Side-chain preferences of a nanobody designed against the sigma factor SigE

The nanobody covers a helical surface of the ECF RNA polymerase sigma factor SigE, from a bacterium of the candidate phyla. Aromatic and small aliphatic side chains lie there among glutamines and charged residues of both signs. Every gain, loss and tie described here, like every structure, is computed rather than measured.

Target sequence: MEEKQLVKLAKGGDRRAFEALVSSCAKEIYNLALRLCGDRHKAQDIAQDAFVNAYKSIASFREDSPFSAWVRRIAVNAWKNTVRYEIRRFFTKHDSLDDNYESDDGEIKKQYASSDPPADKVLEDRQKNDSIYAVLALLNPDAREMIVLRDMEEKSYEEIAAMTGLNEGTVKSRIARAREAFKQKFIKMQGEKNES

Starting nanobody: EVQLVESGGGLVQPGGSLRLSCTASGMFPLILRMGWYRQAPGNQRELAATISLVGGTNYADSVKGRFTISRDKNTVYLQMNSLKPEDTAVYYCHLELLDLRNRYVDYWGQGTQVTVSS

In silico complex, binder last:
Amino acid sequence: MEEKQLVKLAKGGDRRAFEALVSSCAKEIYNLALRLCGDRHKAQDIAQDAFVNAYKSIASFREDSPFSAWVRRIAVNAWKNTVRYEIRRFFTKHDSLDDNYESDDGEIKKQYASSDPPADKVLEDRQKNDSIYAVLALLNPDAREMIVLRDMEEKSYEEIAAMTGLNEGTVKSRIARAREAFKQKFIKMQGEKNES
Amino acid sequence: EVQLVESGGGLVQPGGSLRLSCTASGMFPLILRMGWYRQAPGNQRELAATISLVGGTNYADSVKGRFTISRDKNTVYLQMNSLKPEDTAVYYCHLELLDLRNRYVDYWGQGTQVTVSS
Repeated sequence: MEEKQLVKLAKGGDRRAFEALVSSCAKEIYNLALRLCGDRHKAQDIAQDAFVNAYKSIASFREDSPFSAWVRRIAVNAWKNTVRYEIRRFFTKHDSLDDNYESDDGEIKKQYASSDPPADKVLEDRQKNDSIYAVLALLNPDAREMIVLRDMEEKSYEEIAAMTGLNEGTVKSRIARAREAFKQKFIKMQGEKNES
Repeated sequence: EVQLVESGGGLVQPGGSLRLSCTASGMFPLILRMGWYRQAPGNQRELAATISLVGGTNYADSVKGRFTISRDKNTVYLQMNSLKPEDTAVYYCHLELLDLRNRYVDYWGQGTQVTVSS
């Protein structure tokens, strides 16, 4: 059954039609969530929340994009809500403790320990991947979203614009800023690792 | 991989209540449907109740109005009220999930004995 037919049925309350839509994109939504949050259990929760929210909101789906693209937006928003909750909880906890962190731009600085000594190709690749996710965690959520969608999911500017509701010009400028922020933090982290 | 932990069975008098629970753990994108099937001695396994990802419920006619299924993330609960001797059975937790290869996979629990004594 074609997606357009399934969406029509799901809007009419057909739960089996909605479950078929879920099955068509569940892997994509889970992988997106995993790349955004870096934790398998959180990714499961985010993916589940995204589909539950999609079900509740299916009547408002305008069908000017694929169903999967619409659910991806819901998943990103669910992830951002999780990040906002964790930030709020962190600041509440640290308001009750002495804390020297600076947060003028919303970033939290952290010192890194000394570097590991020996490496081979496989070990270096694992350390490089860990460094990428460590840098992603330092980015604000909007910047991380842009990097994940463009550079990890390989979505086109048009696809990202459709998913986010932004025009392509805004998408291009946000991606450029996100890449610059990623580069600067990656270089800073590599410099700190080398000085150790 | 996927592990099911069932609890809540036991012995109860007619008219009594029990609450079964089943928690799924492991590496999988989503659980699409969870539920309970039951098997009395000498009988085939039959549906008792299921609940989908989006809250859609399905009950056997024999338990409607007495059993309530609910789901919280990867845990499913079966509240069994007004229990009758004919509800005596082994209750098996059942999952339909999507695995990491995007395939439907079924998992069954080891079963929980429910006995309603006359």

Numbering runs sequentially along each chain and follows no antibody scheme. At the start, the backbone of binder Gly26 and Phe28 in CDR1 hydrogen-bonds to target Gln44, while CDR2 rests against a patch that includes target Phe18, Val22, Phe51 and Tyr55. Binder Arg33 and framework Lys73 form salt bridges with target Glu19 and Asp49, respectively, and CDR3 reaches target Ser23 and Tyr30. Each round mutates the current lead, initially this design, and is judged against it.

In round 1, Leu32→Val/Gly56→Asp comes out about level in the prediction and is not kept. Asp56 in CDR2 forms a salt bridge with target Arg15, which glycine only grazes, while the shorter Val32 in CDR1 loses a faint contact with target Val22 and Ser23. The effects may cancel, or both may be small.

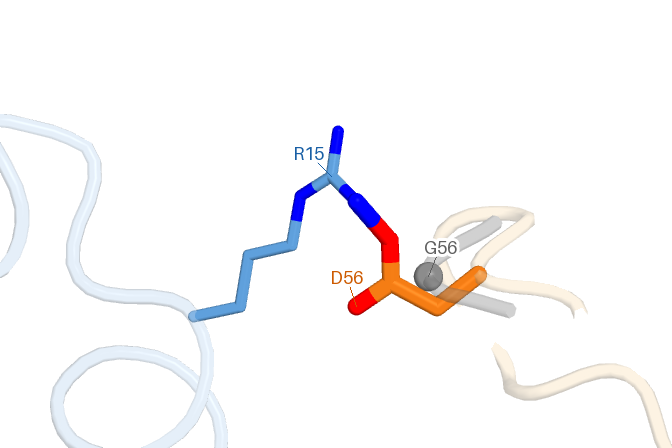
Gly56→Asp beside target Arg15, with the old side chain in gray, the new one in orange and the target in blue. Dashes in these pictures mark polar contacts in a single prediction; the discussion ignores those that don't recur across predictions.

Round 2, Pro29→Leu/Leu53→Glu/Val54→Ile/Tyr104→Lys, is roughly equal by the score, leaving the current lead in place. Leu29 extends from target Tyr30 to Ala26 and Lys27, Ile54 keeps valine's partners, and Lys104 trades a hydrogen bond to target Ser23 for a salt bridge with Glu19. Charged Glu53, however, gives up leucine's packing against target Val22, Gln48 and Phe51, a loss that may offset gains elsewhere.

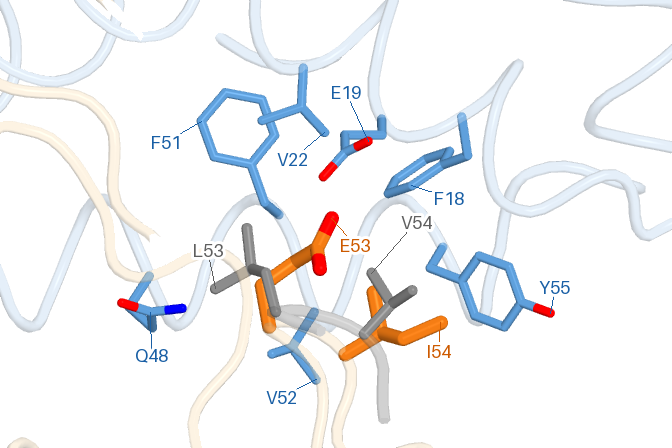
Leu53→Glu and Val54→Ile among target Phe18, Val22, Gln48, Phe51 and Tyr55.

In round 3, Leu32→Val/Arg33→His/Val54→Trp/Asn102→Tyr comes out far behind in the prediction. The complex cannot be modelled reliably, so the new contacts are unknown. Removing the arginine that pairs with target Glu19, or crowding target Phe18 and Tyr55 with tryptophan, could each contribute.

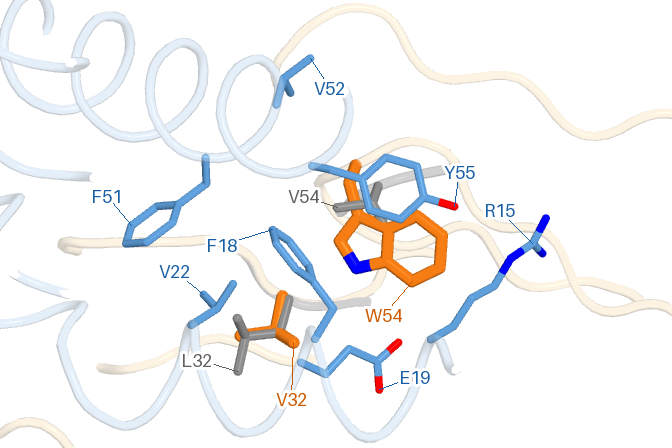
Val54→Trp and Leu32→Val with target Phe18, Glu19, Val22 and Tyr55.

Round 4 introduces Pro29→Phe/Leu30→Ile, which is superior by the score and becomes the current lead. Phe29 retains proline's contact with target Tyr30 and adds Lys27, whose long aliphatic stem is a suitable surface for a ring. Where Leu30 lies against target Ala26, Ala47, Gln48 and Phe51, Ile30 settles on Val22 and Phe51. Binder Leu53 leaves target Phe51 and binder Leu100 leaves target Tyr30, so the refitted CDR1 apparently outweighs these losses, although neither mutation can be credited alone.

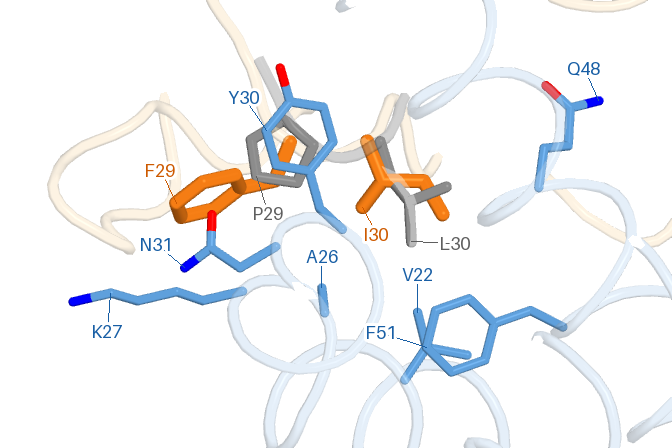
Leu30→Ile and Pro29→Phe near target Val22, Lys27, Tyr30 and Phe51, with the old binder laid onto the new pose.

Ile30→Leu/Leu53→Ile, in round 5, is far inferior by the score. Leu30 resumes its earlier contacts and Ile53 holds only target Gln48, so both positions withdraw from target Val22. Uncovering this hydrophobic side chain is a plausible cause, though the share of each mutation is unknown.

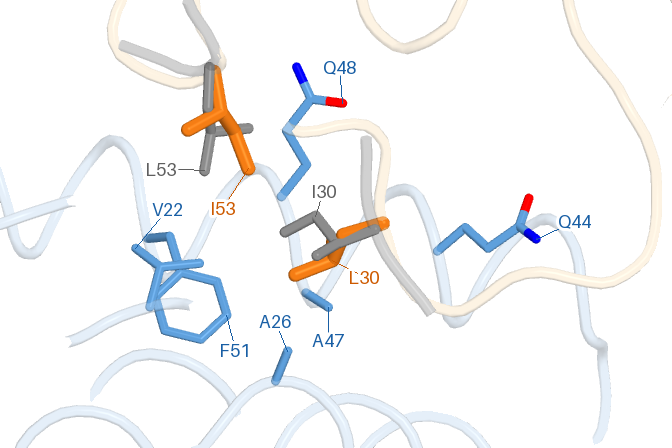
Ile30→Leu and Leu53→Ile with target Val22, Ala26, Ala47, Gln48 and Phe51.

Round 6 makes the single mutation Phe28→Asn and comes out far behind in the prediction. In the current lead, Phe28 both packs against target Gln44 and hydrogen-bonds to it through the backbone. With a small polar residue here, no dependable complex emerges, suggesting that the ring helps hold CDR1 in position.

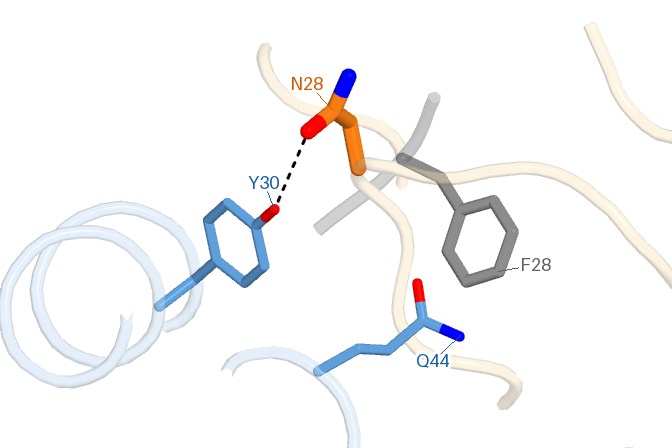
Phe28→Asn near target Tyr30 and Gln44.

In round 7, Phe28→Ser/Phe29→Trp is inferior by the score, and by a wide margin. It removes the ring beside target Gln44 and enlarges the one on target Lys27 and Tyr30. The placement of the nanobody becomes too uncertain to show which change matters.

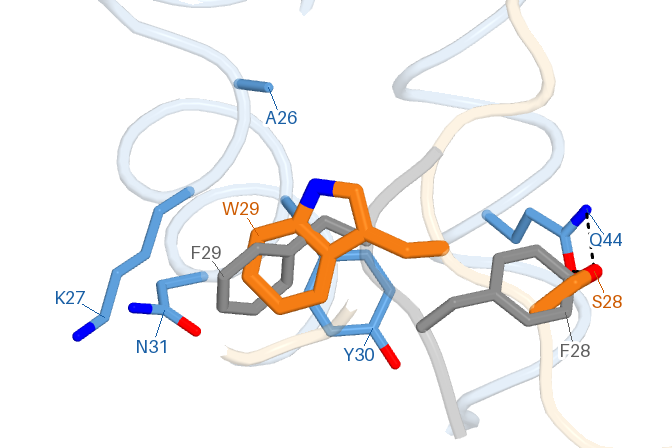
Phe29→Trp and Phe28→Ser with target Lys27, Tyr30 and Gln44.

Round 8, Phe29→Trp/Arg33→Ser/Leu53→Val/Leu98→Tyr, comes out far behind in the prediction, again without a trustworthy structure. Serine cannot replace arginine's salt bridge to target Glu19, valine has less reach toward target Val22, and bulkier rings replace the side chains on target Tyr30 and Ser23. Any of these might be responsible.

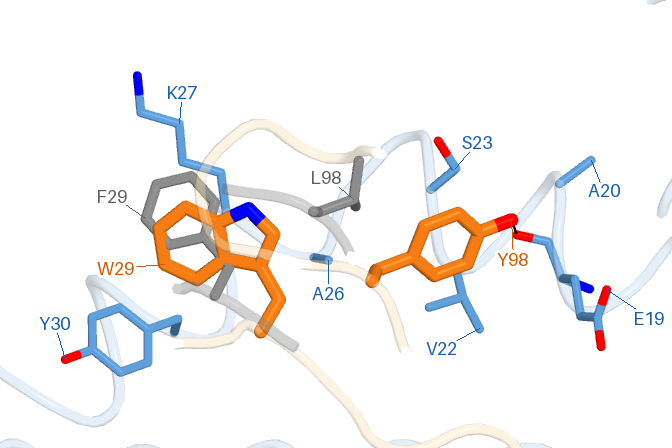
Phe29→Trp and Leu98→Tyr beside target Ser23, Ala26, Lys27 and Tyr30.

Round 9 tests Phe28→Ser alone, which is inferior by the score. Serine only brushes target Arg40 and Gln44. The backbone hydrogen bonds from binder positions 26 and 28 to Gln44 disappear, as does the bond from binder Tyr104 to target Ser23, and a new one from binder Ile31 to target Gln48 evidently does not compensate. A side chain can thus matter to bonds made by the backbone. The loss is smaller than in round 7, implying that Trp29 adds its own penalty there.

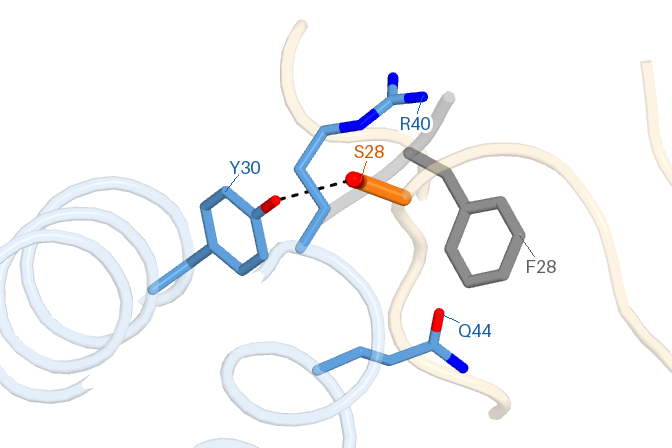
Phe28→Ser with target Tyr30, Arg40 and Gln44.

In round 10, Tyr104→Arg comes out ahead in the prediction and is carried forward. This CDR3 arginine preserves tyrosine's hydrogen bond to target Ser23 and adds a salt bridge with target Glu19, already paired with binder Arg33. The attraction appears to outweigh the nearby positive charge of target Arg16. Lysine makes the same bridge in round 2, where other mutations obscure its effect.

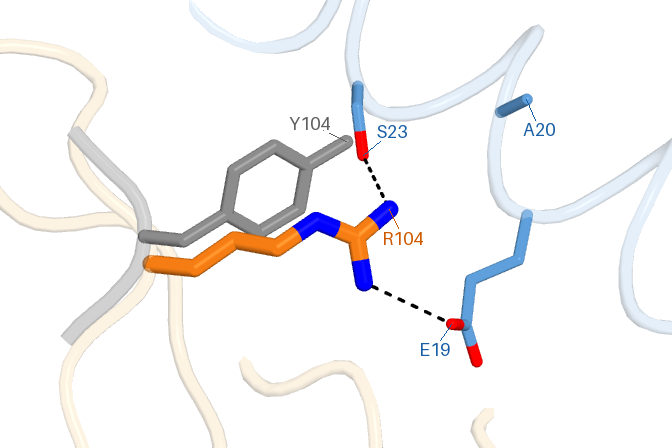
Tyr104→Arg beside target Glu19, Ala20 and Ser23.

Round 11, Arg33→Asp/Leu53→Asn/Gly56→Phe/Arg104→His, is inferior by the score. Both salt bridges to target Glu19 vanish, and Asp33 sets a negative charge beside it. Asn53 exchanges hydrophobic packing for a backbone hydrogen bond to target Gln48, while Phe56 gains contact with target Arg15 and Tyr55. The electrostatic reversal is a likely cost, though it is not tested separately.

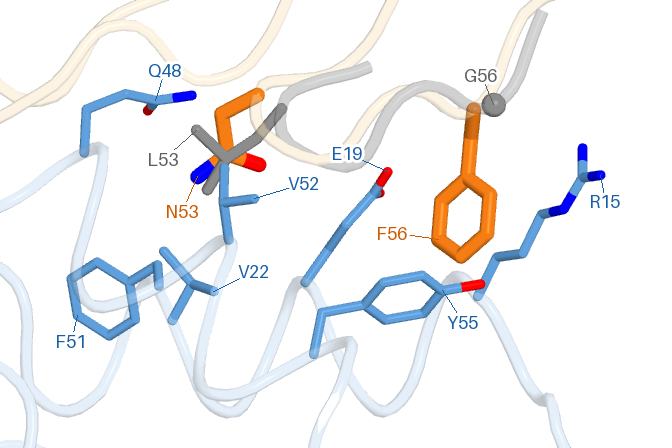
Leu53→Asn and Gly56→Phe among target Arg15, Val22, Gln48 and Tyr55.

With Met27→Tyr/Leu32→Pro/Val54→Leu/Leu98→Gln, round 12 comes out behind in the prediction. Tyr27 keeps target Arg40 and reaches Pro117, Leu54 keeps target Phe18 and Tyr55 but leaves Arg15, and Gln98 replaces packing against target Ser23 with a hydrogen bond to its backbone. Pro32 makes no lasting contact, and binder Ile30 and Leu53 both leave target Val22, perhaps because proline distorts CDR1.

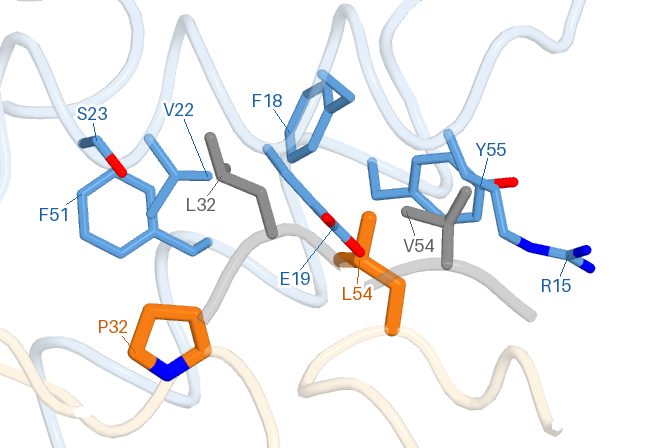
Val54→Leu and Leu32→Pro with target Arg15, Phe18, Val22 and Tyr55.

In round 13, Met27→Asp/Leu32→Phe/Gly56→Ala/Leu97→Ile is superior by the score, and all four mutations enter the current lead. Asp27 turns simple packing against target Arg40 into a salt bridge. Phe32 lies against target Glu19 and Val22, which leucine hardly reaches, and Ala56 brings a methyl group onto target Arg15. Position 97 has no persistent contact before or after. Elsewhere, binder Phe29 gains target Ala26, while binder Leu53 leaves target Val22 and binder Arg104 loses its bond to target Ser23. Charge pairing and fuller packing may both contribute.

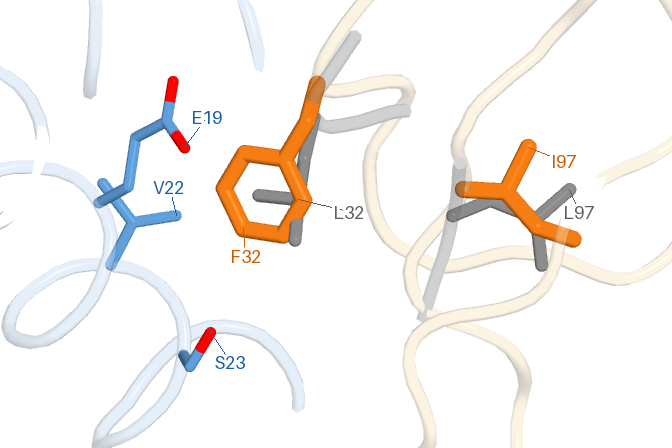
Leu32→Phe and Leu97→Ile with target Glu19, Val22 and Ser23.

Phe32→Pro, in round 14, comes out far behind in the prediction. Packing at this position disappears, binder Ile30 shifts from target Val22 to Ala26, and binder Arg104 loses its bridge to target Glu19. The same Ile30 shift accompanies proline in round 12, so the penalty probably reflects a constrained backbone as well as the missing ring.

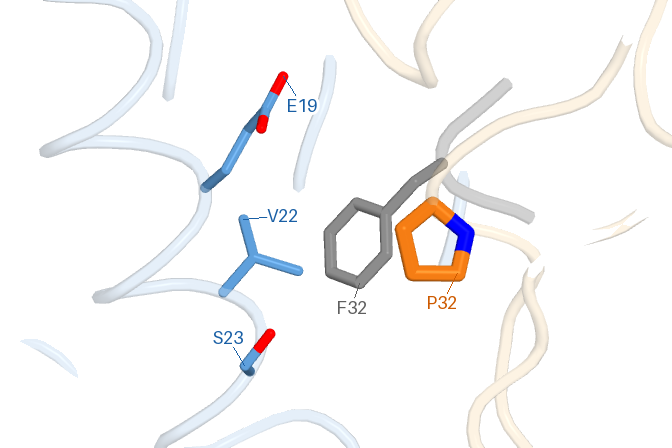
Phe32→Pro beside target Glu19, Val22 and Ser23.

In round 15, Phe29→Met is about even by the score, and phenylalanine stays. Methionine covers the same target Ala26, Lys27 and Tyr30, suggesting that a flexible hydrophobic chain can stand in for the ring. New hydrogen bonds from binder Ile31 and Asn74 to target Gln48 and Gln44, respectively, bring no evident net gain.

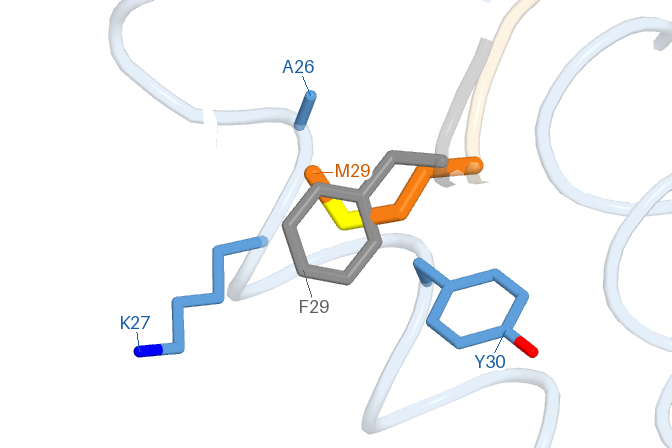
Phe29→Met against target Ala26, Lys27 and Tyr30.

Round 16, Phe28→Ile, comes out behind in the prediction. Isoleucine still touches target Gln44, but the backbone bonds to it from binder positions 26 and 28 are lost, and binder Phe29 leaves target Ala26. The bonds from binder Ile31 and Asn74 appear again without rescuing the design. Hydrophobicity alone seems insufficient at position 28, where the ring's shape may set the loop geometry.

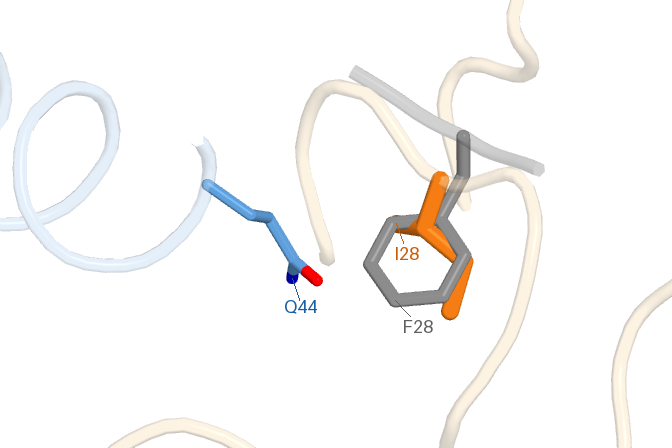
Phe28→Ile beside target Gln44.

In round 17, Phe29→Leu/Phe32→Leu is inferior by the score. Leu29 retains the ring's partners, whereas Leu32 loses target Val22 and only skims Glu19. Although binder Leu53 returns to target Val22, the contacts point to position 32 as the likelier source of the loss.

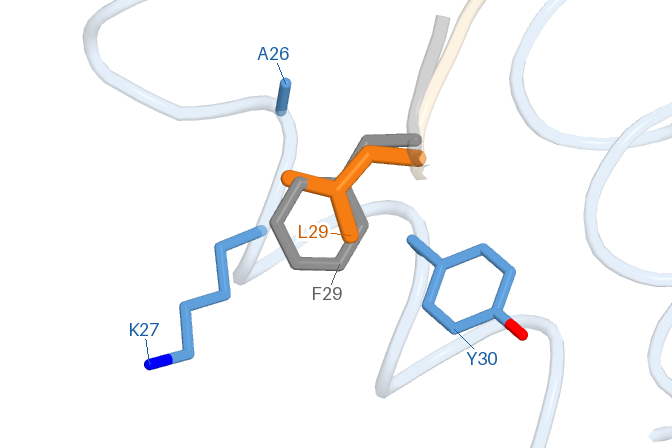
Phe29→Leu with target Ala26, Lys27 and Tyr30.

Round 18, Phe29→Leu/Phe32→Leu/Ala56→Leu/Asp99→Asn, comes out behind in the prediction. Leu29 again keeps its partners, and Leu32 has no stable contact. Leu56 meets target Arg15 just as alanine does, and position 99 remains off the interface, so the added mutations seem to offer nothing in place of the lost packing.

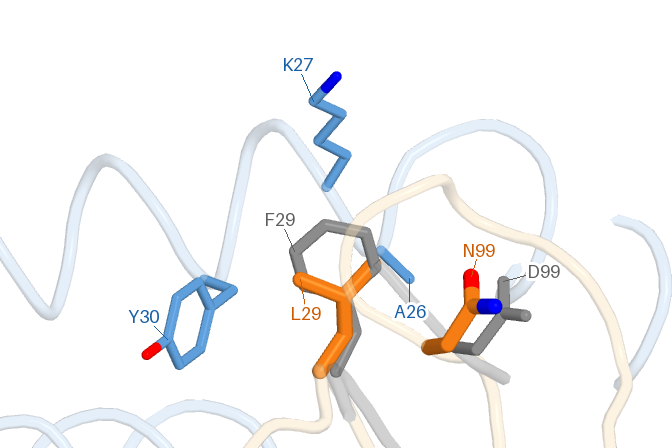
Phe29→Leu and Asp99→Asn with target Ala26, Lys27 and Tyr30.

The best design overall is that of round 13, which carries Met27→Asp/Pro29→Phe/Leu30→Ile/Leu32→Phe/Gly56→Ala/Leu97→Ile/Tyr104→Arg. It is far superior to the start by the score, and its interface is predicted with confidence.

Final nanobody: EVQLVESGGGLVQPGGSLRLSCTASGDFFIIFRMGWYRQAPGNQRELAATISLVGATNYADSVKGRFTISRDKNTVYLQMNSLKPEDTAVYYCHLEILDLRNRRVDYWGQGTQVTVSS

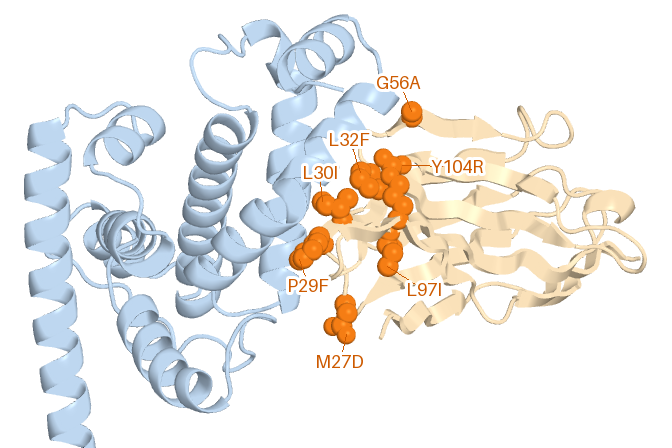
The whole final complex, with the target in pale blue, the binder in pale orange and the side chains that differ from the start as orange spheres.

Against this surface of SigE, the predictions favor an interface carried mainly by CDR1. They prefer phenylalanine at binder position 28, with backbone hydrogen bonds to target Gln44, and phenylalanine or methionine at 29, across target Ala26, Lys27 and Tyr30. They also favor hydrophobic cover for target Val22 and Phe51, supplied by binder Ile30 with Phe32 joining it on Val22, although both arrive alongside other mutations.

Around this core, the predictions favor complementary charge, most clearly binder Arg104 joining Arg33 at target Glu19. The best design also pairs binder Asp27 with target Arg40 and binder Lys73 with target Asp49, and sets the aliphatic Leu53, Val54 and Ala56 of CDR2 against target Gln48, Phe18, Tyr55 and Arg15, though their individual contributions are untested. The predictions argue against small polar residues or isoleucine at binder position 28, tryptophan at 29 and proline at 32, and, more tentatively, against combinations that uncover target Val22 or strip the positive partners from target Glu19.